# Reshaping a minibinder against a Pedobacter glyoxalase

The target was a glyoxalase from Pedobacter, possibly a single domain of it: MHIDHATIRTNHLKETRDFMVSVFDLVEGKRPETIAALVDGYWLYWKDSPLVHIIKSPSDTEEIANNSTEAIDHFALIMEDHEAFKQKLIAMEVPFKLMDVPELKIKRIFLHTPQNILIETIFRY

The starting design was an 86-residue minibinder: SLLERFRRAFHRSDRDPRAREEARRLIEEFDRAADAADDLEEALRLARFAHSWHESLYDEDKENIDRKRARVDDLERRVEEARRRQ

Here is the predicted structure of the unmutated complex.
């Protein structure tokens, strides 16, 4: 198990991209279409790894009411044995959501900590 | 466009049962579009949408998710074979 990436949530997509590219020498690269079609954002690569993801914050109405429009949205863990982990979450009554990314041959499980911190888990197949 | 309608419905699905049902209907349209596409790469793109987005909204619907994944797998094999001939 290791950290795969971190995701930044922001209303300032281009400015955030430009900062990360210039300061950290990251390279903007492709996003899977199953994600790009739903969410505005960027993936920033270090070598071949999309180390930093950037996503657009929720609608302006909700964003005005929510002081966390600029934040780390979540981080992702690369893990083994998707089915065993899914069964563990069920047994522990931890709510989760699934969403495969077929372009990358990964299965994903999203969950929240009891304090509502989002965690992505990634399983290669 | 189909994609823009789906995007709006998808983002409302957690709060609005009608948006969730609209998203489900639109996934069926992606299924039909994937089945009707003449170009294998376009068929694959649409099949991937239908599979991934159905799972995101209806992750307990294992039978339909497995069926959509199998179609993606089949199309991936066919696309790879077609690319080797080029």
């Amino acid at each position: 198990m290791h950290i795969d990436h971190a995701t930044i949530r922001t209303n300032h997509l281009k400015e955030t991209r430009d900062f990360m590219v210039s300061v950290f020498d990251l390279v903007e690269g492709k996003r899977p279409e199953t994600i790009a079609a739903l969410v505005d954002g960027y993936w920033l690569y270090w070598k071949d790894s999309p180390l930093v993801h950037i996503i657009k914050s929720p609608s302006d109405t909700e964003e005005i009411a929510n002081n966390s429009t600029e934040a780390i949205d979540h981080f992702a863990l690369i893990m083994e044995d998707h089915e065993a982990f899914k069964q563990k979450l069920i047994a522990m009554e931890v709510p989760f959501k699934l969403m495969d990314v077929p372009e990358l041959k990964i299965k994903r499980i999203f969950l929240h900590t009891p304090q509502n911190i989002l965690i992505e888990t990634i399983f290669r197949y | 466009s189909l994609l823009e309608r789906f995007r709006r419905a998808f983002h409302r699905s957690d709060r609005d049962p009608r948006a969730r049902e609209e998203a489900r209907r639109l996934i069926e349209e992606f299924d039909r579009a994937a089945d009707a596409a003449d170009d294998l790469e376009e068929a694959l793109r649409l099949a991937r949408f239908a599979h991934s987005w159905h799972e995101s909204l209806y992750d307990e619907d294992k039978e339909n998710i497995d069926r959509k994944r199998a179609r993606v797998d089949d199309l991936e094999r066919r696309v790879e074979e077609a690319r080797r001939r080029q």

The site had two main parts. Binder helix 1 lay against target Ala37, Leu38 and Asp40, while helix 3 reached from target Glu33 and Thr34 to the strand carrying Leu98, Met99 and Asp100. Helix 4 added charged contacts nearby. All structures and effects on binding here were computed, and none was tested experimentally.

## Variant 1: Arg7Lys

My read on Arg7Lys was a probable loss in predicted affinity. In helix 1, binder Arg7 had rested against target Leu38, hydrogen-bonded to its backbone and formed a salt bridge with Asp40. The lysine variant could not be placed reliably. Lysine keeps the charge, so arginine's broad, hydrogen-bonding guanidinium group may have mattered.

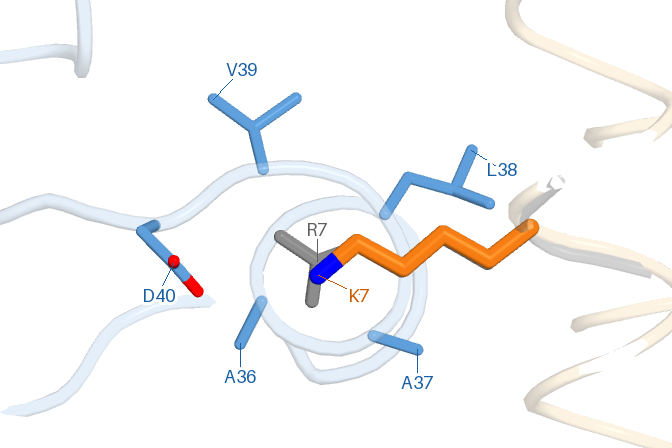
Arg7Lys near target Leu38 and Asp40, with the old side chain gray, the new one orange and target residues blue. Only one of the repeated predictions is pictured each time, with dashes for its possible hydrogen bonds; the text goes by what most predictions agree on, which may be fewer bonds.

## Variant 2: His51Tyr

Assessed for binding, the His51Tyr variant was predicted to hold the target more strongly than the starting design. In helix 3, histidine had leaned against target Asp100; tyrosine kept that contact and added a hydrogen bond, plausibly because its hydroxyl reaches farther. This variant became the current lead.

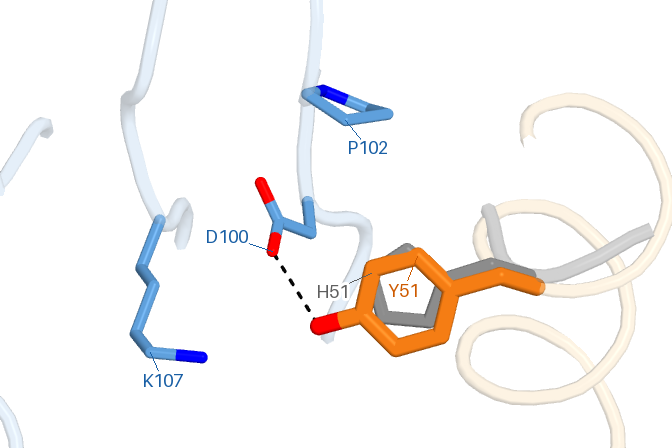
His51Tyr beside target Asp100, Pro102 and Lys107.

## Variant 3: His11Tyr, Arg48Tyr and Glu76Asp

Modeling suggested that His11Tyr, Arg48Tyr and Glu76Asp together loosened binding relative to the current lead. Binder His11 had hydrogen-bonded to the target's Leu38 backbone, Arg48 had lain against target Pro102 and Glu103, and Glu76 had paired with target Lys105. No dependable arrangement emerged, and no single change could be blamed.

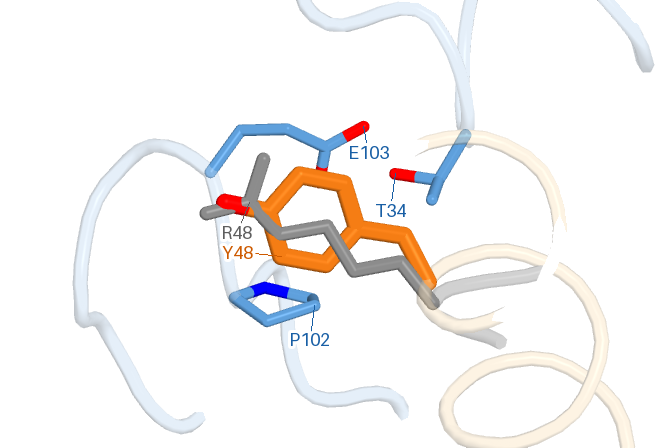
Arg48Tyr near target Thr34, Pro102 and Glu103.

## Variant 4: Asp14Gln

The binder was modified through Asp14Gln, and its computed affinity held about steady. This loop residue gave up a salt bridge with target Lys97 and found no lasting replacement, suggesting that the bridge contributed little. The current lead kept Asp14.

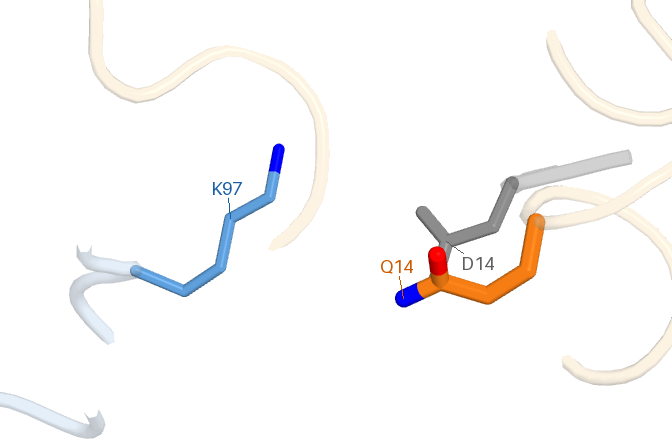
Asp14Gln beside target Lys97.

## Variant 5: Arg7Leu

The thing to know about Arg7Leu was that it greatly weakened the predicted interaction. Leucine can reproduce neither arginine's hydrogen bond to target Leu38 nor its salt bridge with Asp40, and the variant's placement was uncertain. Hydrophobic contact alone seemed insufficient here.

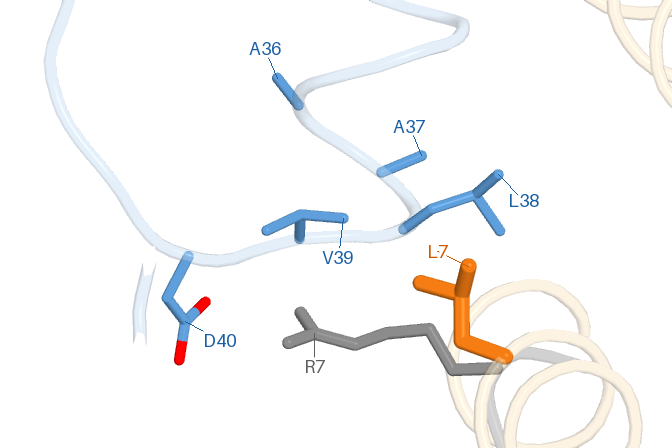
Arg7Leu, overlaid on the earlier design's pose, near target Leu38 and Asp40.

## Variant 6: Glu55Thr

When Glu55Thr was introduced into the current lead, predicted binding improved greatly. In helix 3, glutamate had touched target Leu98 and hydrogen-bonded to the Asp100 backbone, but had also brought negative charge close to that aspartate. Small, neutral threonine kept the hydrogen bond and settled against Asp100, probably relieving the repulsion.

Elsewhere, binder Ser52 gained contact with target Pro102, binder Ser56 bonded to the target's Leu98 backbone, and binder Asp73 paired with target Lys105, although binder Arg69 left target Tyr125. The change was carried forward alongside Tyr51.

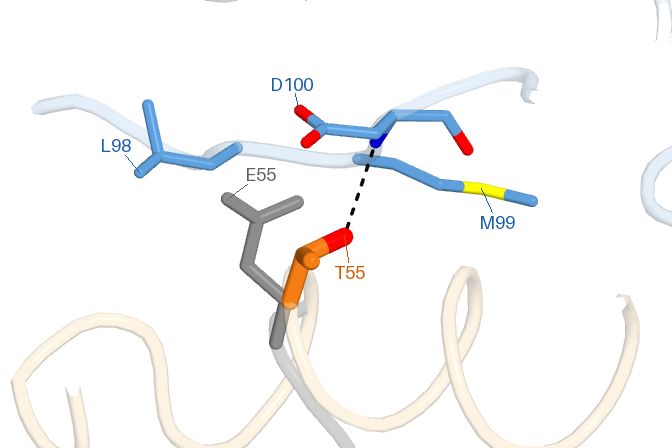
Glu55Thr beside target Leu98, Met99 and Asp100.

## Variant 7: Phe10Tyr

I read Phe10Tyr as a likely drop in modeled affinity. Both rings sat against target Leu38 from helix 1, so the contacts did not explain the difference. The current lead stayed as it was.

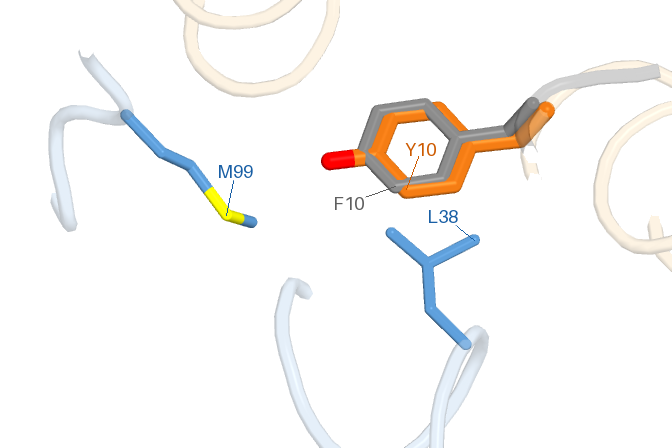
Phe10Tyr near target Leu38 and Met99.

## Variant 8: Arg7Trp, Asp14Leu and Tyr51Thr

On assessment, the variant with Arg7Trp, Asp14Leu and Tyr51Thr was expected to bind far less strongly than the current lead. It removed the salt-bridge partners of target Asp40 and Lys97, along with the ring lying against target Asp100 and Pro102, and yielded no trustworthy complex. Since Asp14 had seemed dispensable, binder positions 7 and 51 were the likelier causes.

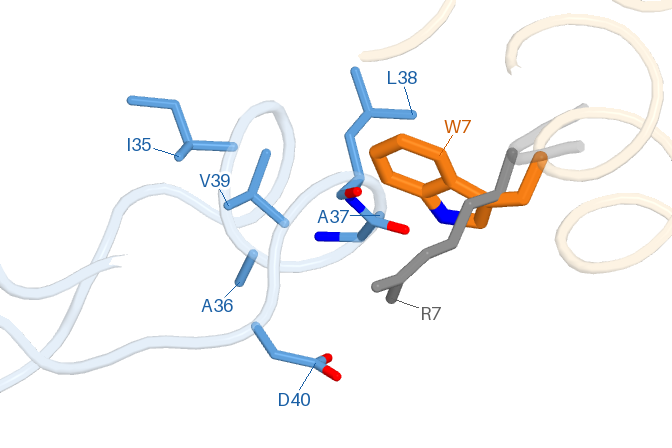
Arg7Trp, superimposed on the earlier design's pose, near target Leu38 and Asp40.

## Variant 9: Phe10Leu, Thr55Leu and Val72Gly

The modeling indicated that Phe10Leu, Thr55Leu and Val72Gly loosened binding sharply. Binder Phe10 had contacted target Leu38, Thr55 had bonded to the target's Asp100 backbone, and Val72 had grazed target Pro102. Leucine lacks threonine's hydroxyl, and glycine can destabilize a helix, but with the changes combined and the binder's position unresolved, these remained only possible reasons.

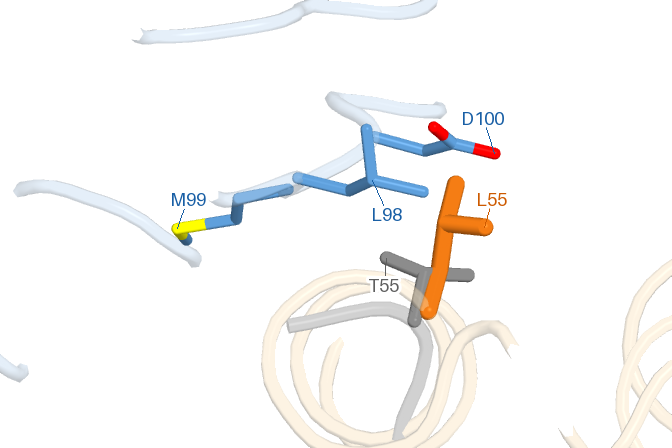
Thr55Leu, laid over the earlier design's pose, beside target Leu98, Met99 and Asp100.

## Variant 10: Arg45Lys, Tyr51Lys and Ser52Ile

With the binder modified through Arg45Lys, Tyr51Lys and Ser52Ile, predicted affinity fell steeply. In helix 3, Arg45 had paired with target Glu33, while Tyr51 and Ser52 had hydrogen-bonded to target Asp100. The variant had no clear placement; losing the ring and replacing a small hydroxyl-bearing residue with branched isoleucine may have spoiled the fit along the strand.

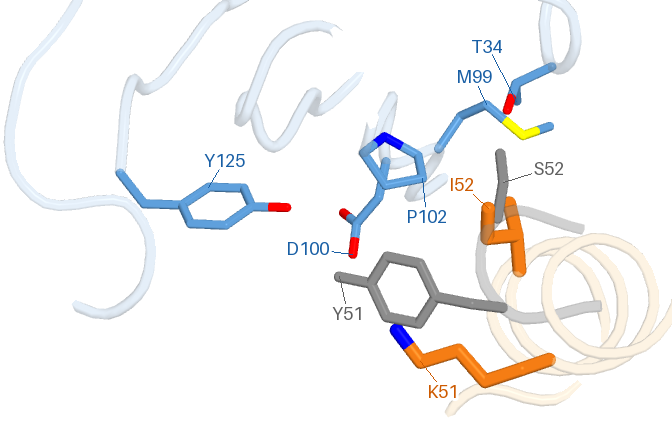
Ser52Ile and Tyr51Lys near target Thr34, Asp100 and Pro102.

## Variant 11: Leu3Tyr, Tyr51Met and Glu76Trp

The main point about Leu3Tyr, Tyr51Met and Glu76Trp was that they severely weakened the modeled interaction. Binder Leu3 had only brushed target Ala37, but methionine could not replace tyrosine's hydrogen bond to target Asp100, nor tryptophan the salt bridge to target Lys105. Either loss could have contributed, though the complex was too uncertain to tell.

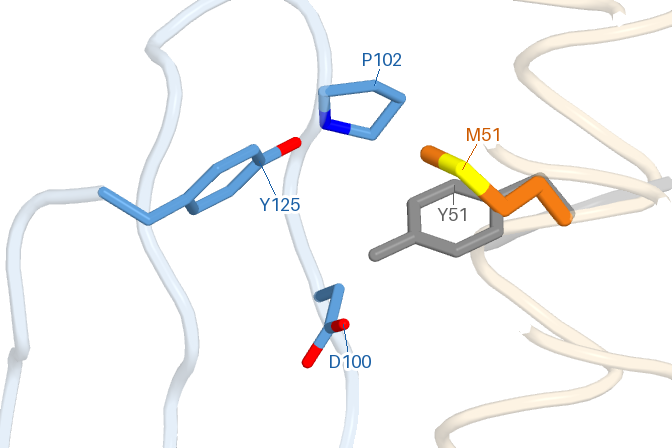
Tyr51Met, overlaid on the earlier design's pose, near target Asp100, Pro102 and Tyr125.

## Variant 12: Leu3His, Arg45Lys and Arg48Lys

When Leu3His, Arg45Lys and Arg48Lys entered the current lead, computed binding became much weaker. The lysines preserved the arginines' contacts with target Glu33, Pro102 and Glu103. Binder position 3 lost its light touch on target Ala37, and binder Asp73 lost its bridge to target Lys105. These modest differences did not readily explain so large a decline.

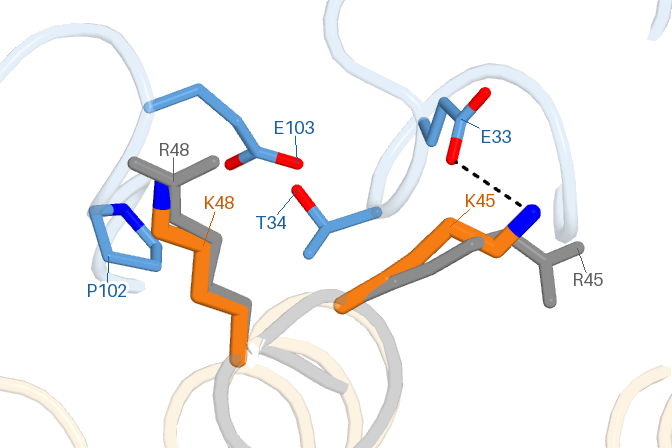
Arg48Lys and Arg45Lys near target Glu33, Pro102 and Glu103.

## Variant 13: Ser56Trp

My reading of Ser56Trp was a large loss in predicted affinity. In helix 3, serine had bonded to the target's Leu98 backbone and touched Met99. Tryptophan contacted target Lys97, Met99 and Phe110, with hydrogen bonds through its own backbone to Lys97 and Leu98.

Other contacts appeared too, but binder Asp14, Phe49 and Ser52 parted from target Lys97, Glu33 and Thr34, respectively. The bulky ring probably shifted the helix, showing how extra local contact can accompany a poorer overall fit.

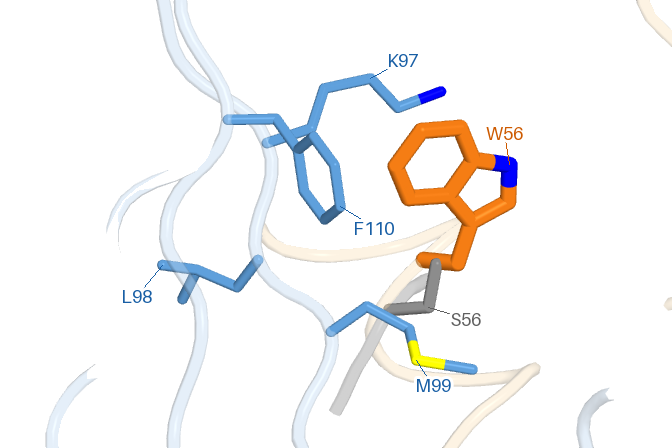
Ser56Trp among target Lys97, Leu98, Met99 and Phe110.

## Variant 14: Phe10Tyr, Asp14Trp and Tyr58Met

Evaluated together, Phe10Tyr, Asp14Trp and Tyr58Met gave a variant predicted to bind more strongly than the current lead. Binder Tyr10 stayed against target Leu38. In the binder's loops, Trp14 traded the salt bridge for glancing contact with target Glu63 and Lys97, and position 58 made no persistent contact before or after. Binder Leu3 and Arg69 settled against target Ala37 and Tyr125, respectively.

Phe10Tyr alone had been unfavorable, so the gain presumably depended on one or both loop changes. All three were carried forward.

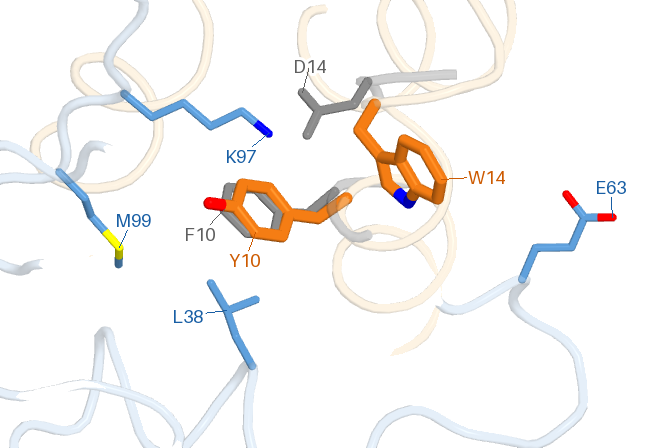
Phe10Tyr and Asp14Trp near target Leu38, Glu63 and Lys97.

## Variant 15: Phe6Val

The modeled complex suggested that Phe6Val loosened binding compared with the current lead. Phenylalanine had reached target Leu38 from helix 1, whereas valine was apparently too short. Binder Leu3 and Trp53 also lost packing against target Ala37 and Thr34, which closer loop contacts with target Lys97 and Leu98 did not seem to offset.

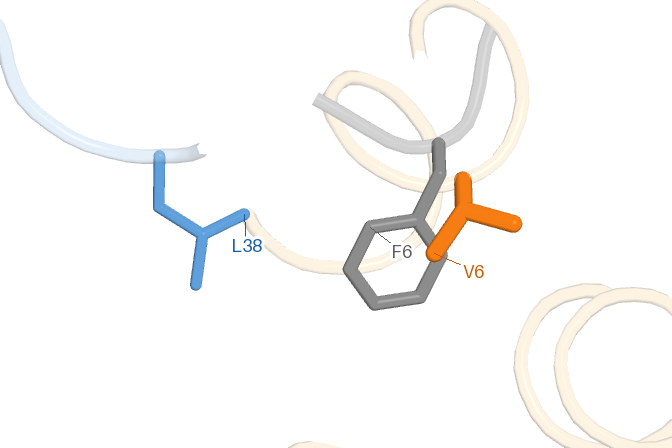
Phe6Val beside target Leu38.

## Variant 16: Ser52Val

Ser52Val was the next change to the binder, and expected affinity fell sharply. Valine kept serine's contacts with target Thr34 and Pro102 and added Met99, but lost the hydrogen bond to the Asp100 backbone. Binder Thr55 also let go of target Asp100, and binder Asp73 of target Lys105, although binder Arg69 gained a hydrogen bond to target Tyr125. Serine's small size and hydroxyl probably helped seat helix 3.

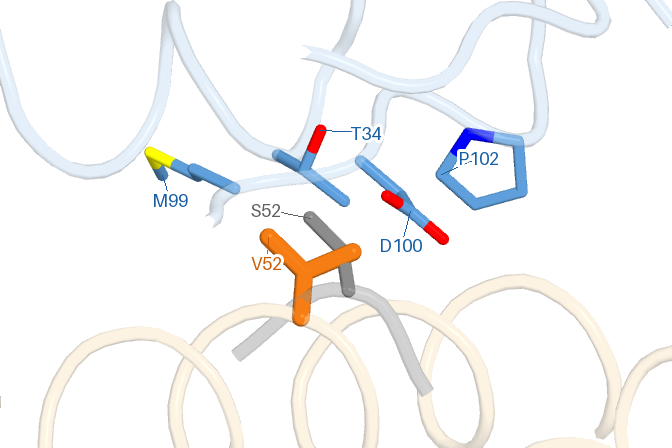
Ser52Val among target Thr34, Met99, Asp100 and Pro102.

## Variant 17: Arg15Val, Arg45Val and Phe49Tyr

The thing to note about Arg15Val, Arg45Val and Phe49Tyr was that they left the predicted interaction essentially alone. Binder position 15 lost faint contact with target Glu62 and Glu63, and position 45 lost its bridge to target Glu33. Binder Tyr49 covered target Glu33, Thr34 and Ala37 as phenylalanine had. Either the lost contacts mattered little, or gains such as binder Trp14 and Met58 nestling against target Lys97 and Leu98 compensated. The current lead was retained.

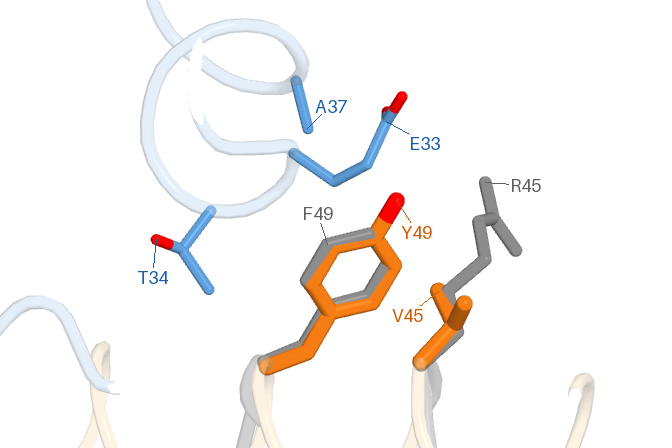
Phe49Tyr and Arg45Val near target Glu33, Thr34 and Ala37.

## The final design and what the target favors

The best design was variant 14, which carried Phe10Tyr, Asp14Trp, His51Tyr, Glu55Thr and Tyr58Met. It was predicted to bind far better than the starting design, with a confidently modeled interface.

Its sequence was: SLLERFRRAYHRSWRDPRAREEARRLIEEFDRAADAADDLEEALRLARFAYSWHTSLMDEDKENIDRKRARVDDLERRVEEARRRQ

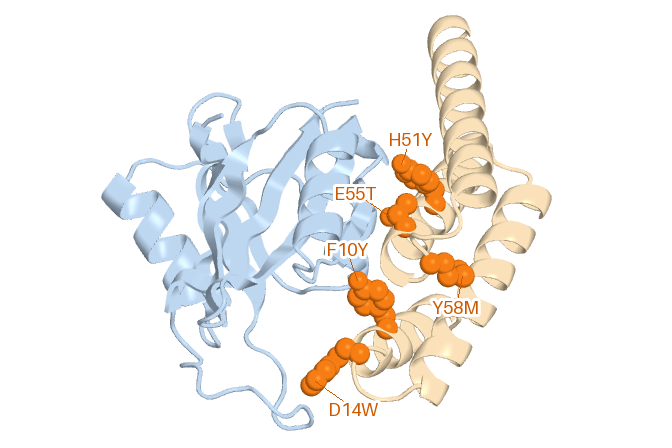
The final complex, with the target pale blue, the binder pale orange and side chains that differ from the start as orange spheres.

Around target Asp100, the predictions favored neutral hydrogen-bond donors on the binder: tyrosine at 51 and small hydroxyl-bearing residues at 52 and 55, with serine nearby at 56. Around target Leu38, they favored aromatic rings at binder positions 6 and 10, and arginine at 7 to reach both the backbone and Asp40. Binder Phe49 and Trp53 covered the target's helix, and Asp73 and Glu76 paired with target Lys105, though none of these was varied alone.

Salt bridges from binder positions 14 and 45 appeared replaceable. The predictions argued against negative charge at 55, valine at 52, a bulky ring at 56, a short side chain at 6, and every tested replacement of Arg7, even lysine.